How does a small protein grip a surface where exposed aromatic and aliphatic side chains sit beside charges of both signs? It has to cover the greasy parts without stranding a charge away from water or a partner. That is the problem at this site on the putative 3-methyladenine DNA glycosylase from Bradyrhizobium diazoefficiens. All structures and outcomes here are computed predictions, plausible but untested by experiment.

The target sequence: MAPTSKTSPPRLGKPLKRAFFGRSVREVAHDLIGATMLVDGVGGLIVEVEAYHHTEPAAHSYNGPTPRNHVMFGPPGFAYVYRSYGIHWCVNFVCEAEGSAAAVLIRALEPTHGIAAMRRRRHLQDVHALCSGPGKLTEALGITIAHNALPLDRPPIALHARTEDLEVATGIRIGITKAVELPWRYGVKGSKFLSKPFPK

The starting 92-residue minibinder: MILKEIVKAFRKVIKALKKLGASEDEIEDNKDFIIDKIINGILENNVVVVGDEPVKLPDNIEELKKQLEEKRKKMSKIELVKLIIEKYEKEQ

Backbone model:
Amino acid sequence: MAPTSKTSPPRLGKPLKRAFFGRSVREVAHDLIGATMLVDGVGGLIVEVEAYHHTEPAAHSYNGPTPRNHVMFGPPGFAYVYRSYGIHWCVNFVCEAEGSAAAVLIRALEPTHGIAAMRRRRHLQDVHALCSGPGKLTEALGITIAHNALPLDRPPIALHARTEDLEVATGIRIGITKAVELPWRYGVKGSKFLSKPFPK
Amino acid sequence: MILKEIVKAFRKVIKALKKLGASEDEIEDNKDFIIDKIINGILENNVVVVGDEPVKLPDNIEELKKQLEEKRKKMSKIELVKLIIEKYEKEQ
């Protein structure tokens, strides 16, 4: 399948400001679906996210602040980037009031901008495989530790509100062993760009 | 053959991840990404790093690269990753 459509990328919505992230992590996660994430102009539509909150044991923040996770305890509207076992980067957006230590993990994008750069970084051509997982999308966008603690409303990071209504699916989170019952994974229903399909 | 050697490298990466505390579910969530990194390492003469340590790729890298390039003429990388996953799972 031709990975890019025959049309231009979707029009960008209004920039997301820090106040957007000051809300409940579940509300932010829901409203991030369909938003556009760009890093130095490379990125696409957010199609899958997961919410984490310090009150549940799957969150990095559950046992309090550490050198690794201190960004989570800071103000909302900042990126929290960490290295998962040395194999890939995960990017999270800090949400809720400072000290709440809630964050949204970005799990998958639908590529729309800078696809040639993504293909070079990922060493593959299939658009559906460029950003269909947390490590895939960070590699595609060139996200590293240098992006940790950066504001989400200033370069190199740009976030734009969704411009279309879409159906949001909800399900259990992936790759965790605690609090596995919480339905805090959100995605574009039926998208071919998800890391894992939602149950029917 | 190249599929067997990639599965061997994948097992080495899994062992390294488990030493760092990765769960079976975390490994499952990332298996296609890990295999993709191994394939890229063979094709590009790069290493796969787990934590701060490179995972040693097979000594006969030039022969494996040649075999991998021939496989890639017949199938996409995504198809090859799926085939390697299937071989790994059959041997479990």

Each mutant is made from, and compared with, the best binder so far, called the reference.

Q: Binder N40, in helix 2, rests against target H123. What does N to H at position 40 do?

A: Predicted binding is about the same. Histidine meets H123 just as asparagine does, so the ring seems to add little.

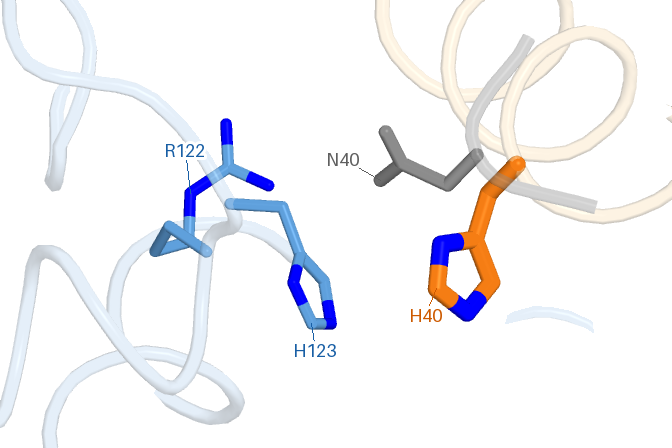
N to H at position 40 near target R122 and H123, with the old side chain gray, the new one orange and target residues blue. Throughout, dashed lines are the polar contacts of just the one model drawn; the discussion ignores those that don't recur across predictions.

Q: Binder loop residue S23 grazes target T177. What about S to Y at position 23?

A: This edit is predicted to impair binding. Tyrosine makes fuller contact with T177, so the contacts alone do not explain the loss.

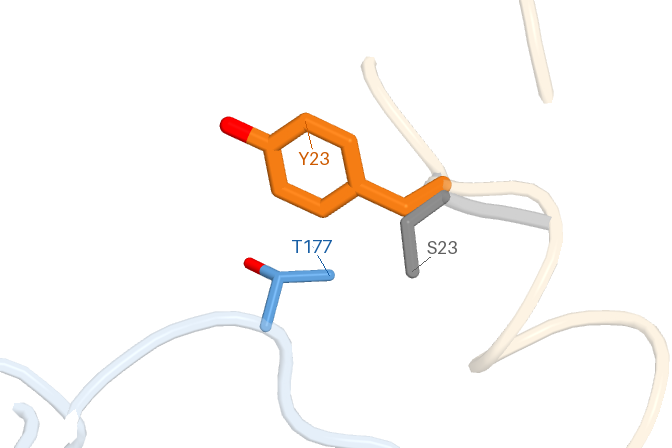
S to Y at position 23, beside target T177.

Q: In helix 4, binder I78 leans on target A129. What follows from I to D at position 78?

A: The mutant is expected to be a weaker binder. Aspartate leaves A129 and hydrogen-bonds to the backbone of target D126, close to that residue's negative charge. Trading a nonpolar contact for repulsion probably outweighs the new bond.

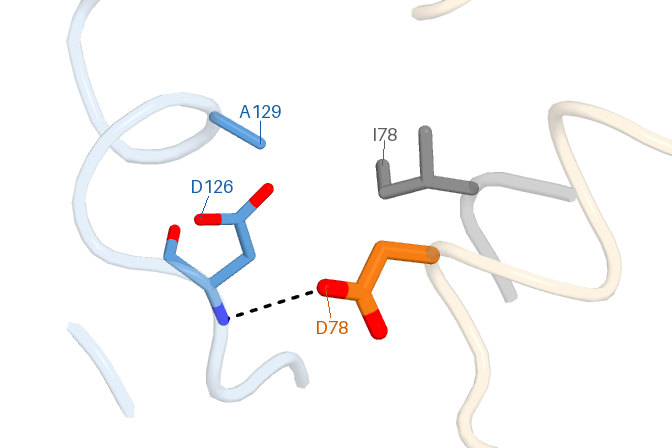
I to D at position 78, with target D126 and A129.

Q: Binder L17, in helix 1, touches target Y85 and I87. How does L to W at position 17 fare?

A: It is predicted to impair binding. Tryptophan keeps both partners, but neighboring contacts shift, and binder N30 loses its hydrogen bond to target H88. The bulky ring may disturb the fit.

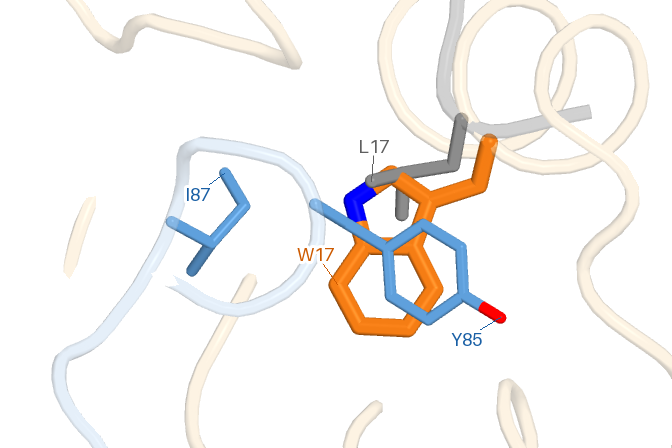
L to W at position 17, with target Y85 and I87.

Q: Binder loop residue G21 makes a backbone hydrogen bond to target Y85, and E44 in helix 2 contacts target H123. What comes of G to M at position 21 with E to T at position 44?

A: Little change in binding is expected. Methionine only brushes Y85 and threonine has no lasting target contact, suggesting that neither original interaction is essential.

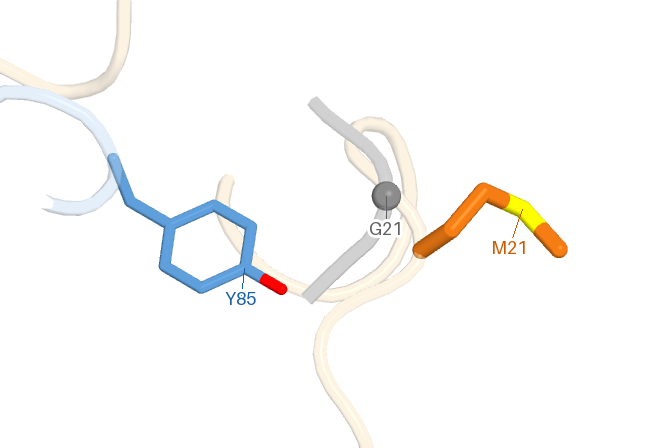
G to M at position 21, beside target Y85.

Q: Binder F33, in helix 2, nestles against target I87, H88, G135 and K136. What happens with F to Y at position 33?

A: The edit is predicted to improve binding slightly, and this mutant becomes the reference. The ring gives up I87 but keeps its other partners, while a new hydrogen bond to target E139 likely supplies the gain.

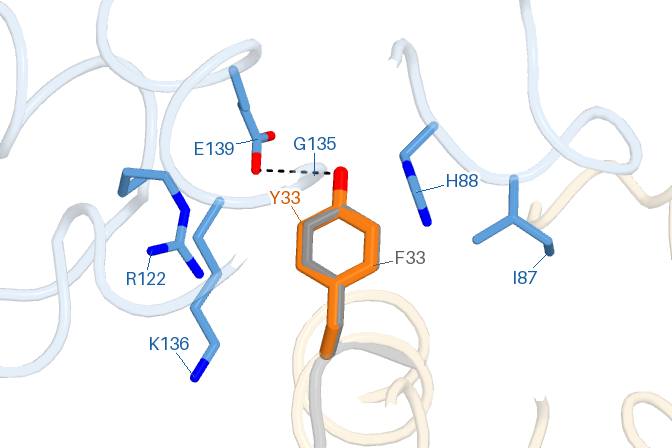
F to Y at position 33, among target I87, H88, G135, K136 and E139.

Q: Binder loop residue V49 skims target G86 and I87, while binder I78 contacts target A129. What about V to E at position 49 with I to D at position 78?

A: A much weaker binder is expected. Glutamate stays peripheral, aspartate shifts to target L124, and binder Y33 and K37 lose their hydrogen bond and salt bridge to target E139. The added acids may unsettle the wider interface, though this mutant cannot separate their effects.

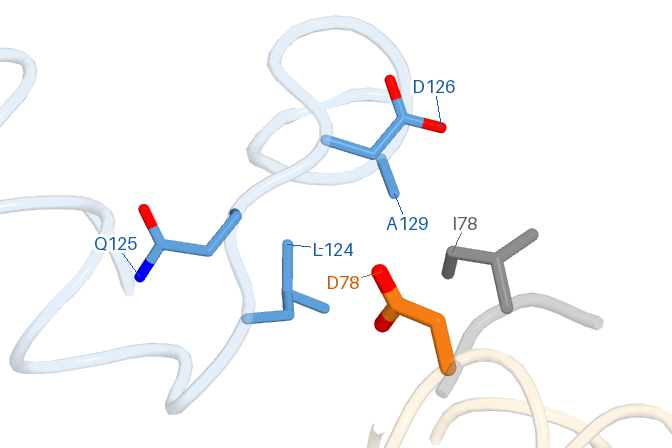
I to D at position 78, with target L124, D126 and A129.

Q: Binder L20, in helix 1, lies against target Y85. Does L to K at position 20 matter?

A: Predicted binding hardly moves. Lysine still contacts Y85, plausibly through the hydrocarbon part of its side chain.

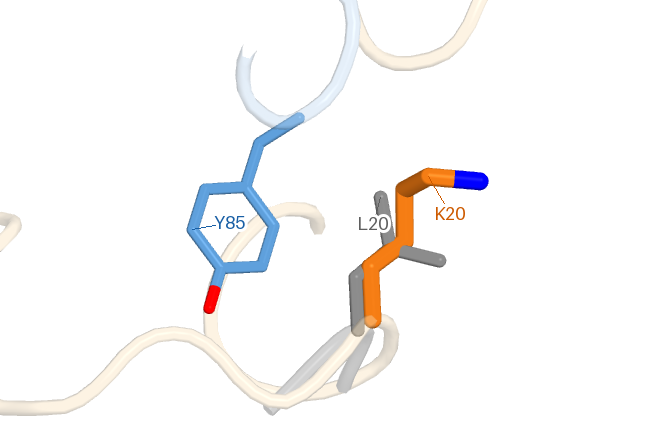
L to K at position 20, beside target Y85.

Q: Binder Y33 hydrogen-bonds to target E139, and binder N40 touches target H123. What do Y to F at position 33 and N to D at position 40 do together?

A: They are predicted to improve binding slightly, and both enter the reference. Phenylalanine loses the E139 bond and regains target I87. Aspartate stays on H123, despite the like charge of E139 nearby. Since phenylalanine was slightly less favorable earlier, aspartate probably accounts for the gain.

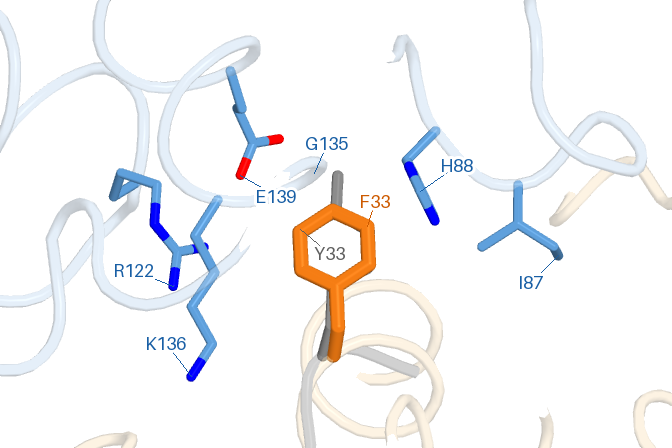
Y to F at position 33, among target I87, H88, K136 and E139.

Q: Binder F33 again sits against target I87, H88, G135 and K136. What does F to D at position 33 do?

A: It is predicted to impair binding severely, and no reliable bound arrangement emerges. A small, charged side chain presumably cannot replace the ring's broad packing surface.

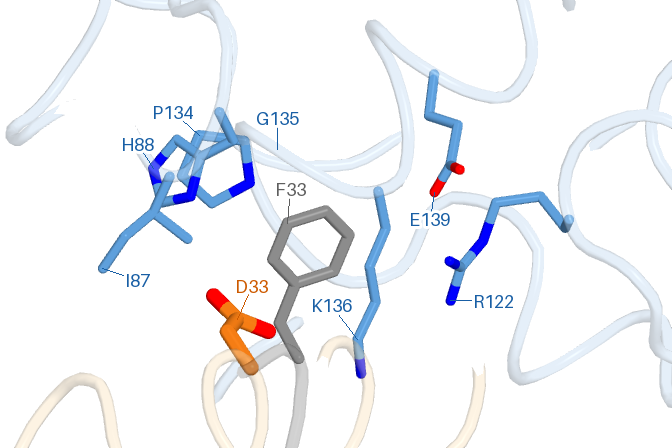
F to D at position 33, among target I87, H88, K136 and E139.

Q: With binder F33 in those same contacts and D40 in place, what about F to Y at position 33?

A: This mutant is expected to be a stronger binder and becomes the reference. Tyrosine retains all of the ring's partners, including target I87, and hydrogen-bonds to target E139. The hydroxyl appears to add a polar link at no cost in packing.

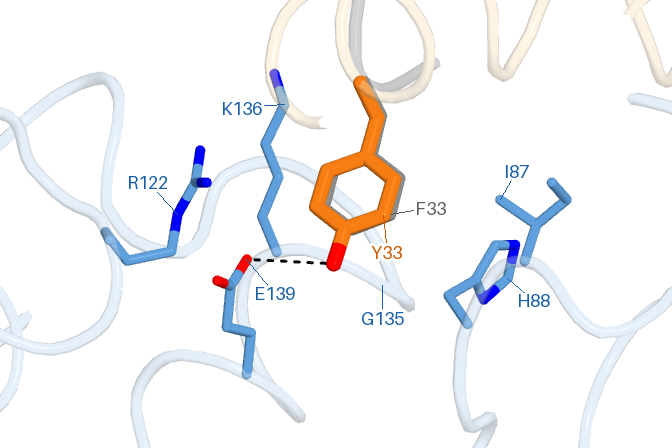
F to Y at position 33, with target I87, H88, K136 and E139.

Q: Binder Y33 now spans target I87, H88, G135, K136 and E139. How does Y to R at position 33 fare?

A: A far weaker binder is expected, and its placement is uncertain. Arginine could in principle pair with E139, but it lacks the aromatic ring and may be repelled by target R122 and K136.

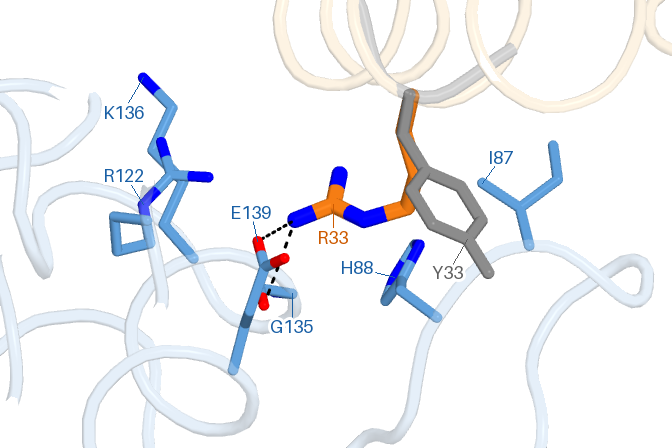
Y to R at position 33 near target R122, K136 and E139, with the old binder overlaid on the new pose.

Q: Binder L20 still rests on target Y85. What follows from L to E at position 20?

A: Binding is predicted to hold steady. Glutamate keeps the contact, as lysine does, so charge seems unimportant here.

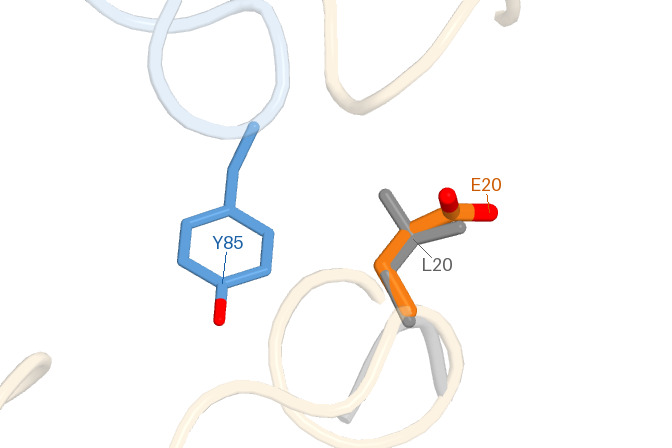
L to E at position 20, beside target Y85.

Q: Binder V49 lightly brushes target Y85, G86 and I87. What does V to E at position 49 do alone?

A: No real change in binding is predicted, and glutamate remains at the fringe. This points toward binder D78 as the main liability in the earlier pairing, although the reference has since changed.

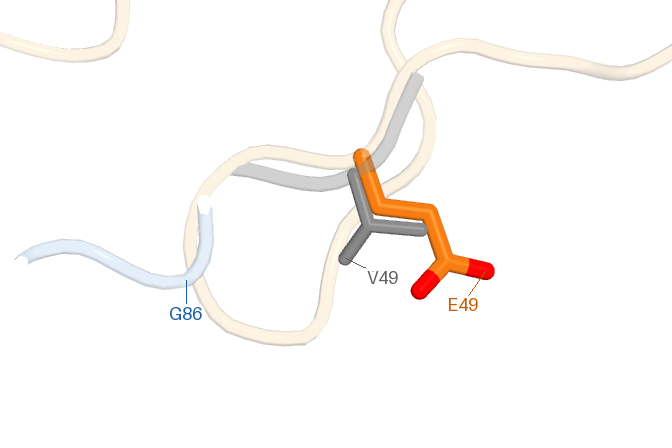
V to E at position 49, beside target G86.

Q: In the same binder loop, V50 just reaches target Y85. What about V to M at position 50?

A: The mutant is expected to bind about equally well. Methionine settles against target I87, but binder L20 loses its contact with Y85 and binder E26 its hydrogen bond there. Gains and losses may cancel.

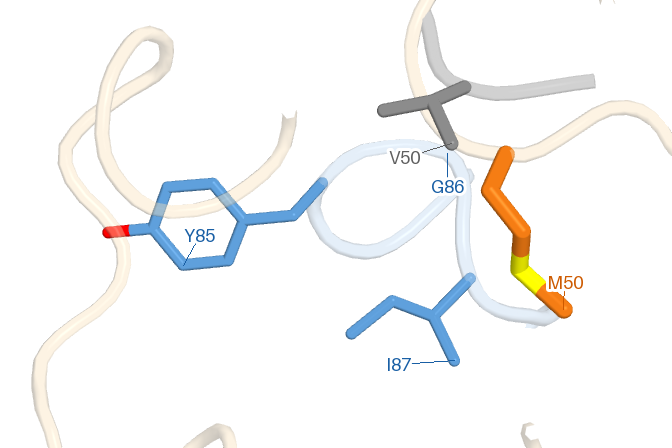
V to M at position 50, with target Y85, G86 and I87.

Q: Binder D40 touches target H123 and lies near target E139. What happens with D to Q at position 40?

A: The edit is predicted to impair binding slightly. Glutamine keeps H123 and removes the like-charge pairing, but binder E44 loses its hydrogen bond to H123. Aspartate may suit the neighborhood of positive target R122 better than neutral residues do, though it shows no direct salt bridge.

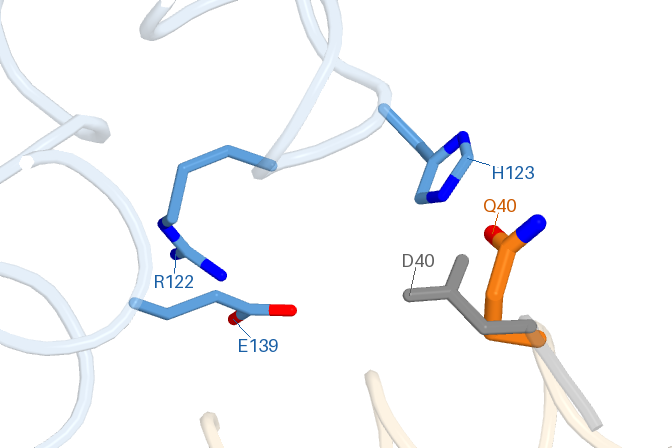
D to Q at position 40, with target R122, H123 and E139.

Q: Binder Y33 bridges the target from I87 to E139, while binder R72, in helix 3, grazes target H123. What comes of Y to N at position 33 with R to S at position 72?

A: Together they are predicted to impair binding greatly, leaving no trustworthy model of the complex. Losing the ring is the likelier cause, given the other edits at position 33, but neither edit is tested alone.

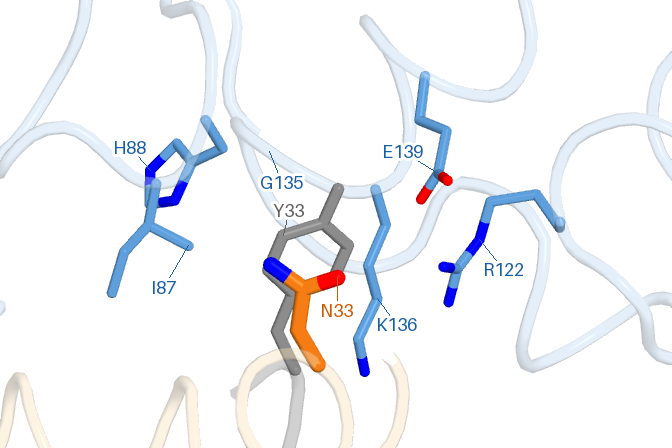
Y to N at position 33, among target I87, H88, K136 and E139.

Q: Binder D29, in helix 2, forms a salt bridge with target R107 and touches target I174. What does D to I at position 29 do?

A: Predicted binding is essentially unchanged. Isoleucine loses the salt bridge but keeps I174, so nonpolar contact may compensate, or the bridge may contribute little.

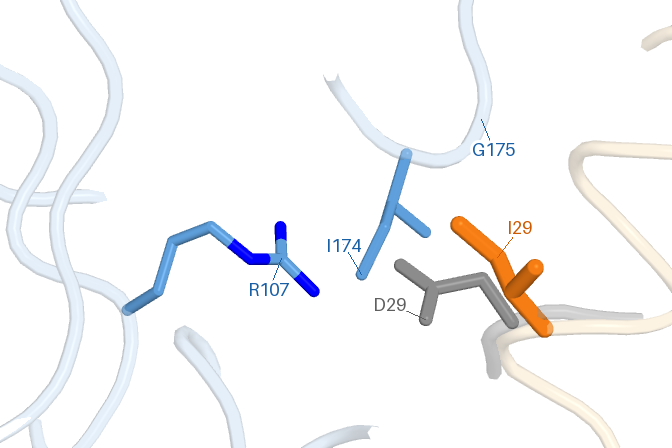
D to I at position 29, with target R107, I174 and G175.

The best design overall carries F to Y at position 33 and N to D at position 40, and is expected to be a much stronger binder than the starting design.

Its sequence: MILKEIVKAFRKVIKALKKLGASEDEIEDNKDYIIDKIIDGILENNVVVVGDEPVKLPDNIEELKKQLEEKRKKMSKIELVKLIIEKYEKEQ

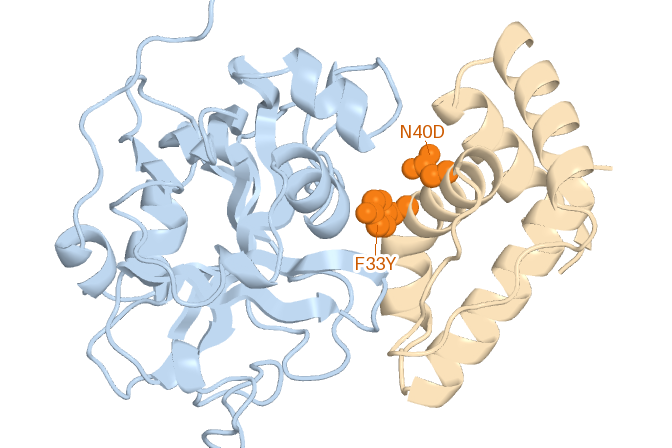
The final complex, with the target pale blue, the binder pale orange and side chains that differ from the start as orange spheres.

The predictions favor an interface built around binder helix 2, with an aromatic ring at position 33. Tyrosine does best among the residues tried, covering target I87, H88, G135 and K136 while hydrogen-bonding to E139. Aspartate is preferred at binder position 40, beside target H123. Around them, binder D32, D36 and K37 pair with target K136, R122 and E139, and binder N30 hydrogen-bonds to target H88, although no edit tests these directly.

On the flanks, the predictions favor moderately sized nonpolar side chains: leucine at binder position 17 against target Y85 and I87, and isoleucine at 78 against target L124 and A129. Binder positions 20, 29, 49 and 50 tolerate the single edits tried. The changes to avoid are tryptophan at 17, tyrosine at 23, aspartate at 78 and, above all, loss of the aromatic ring at 33.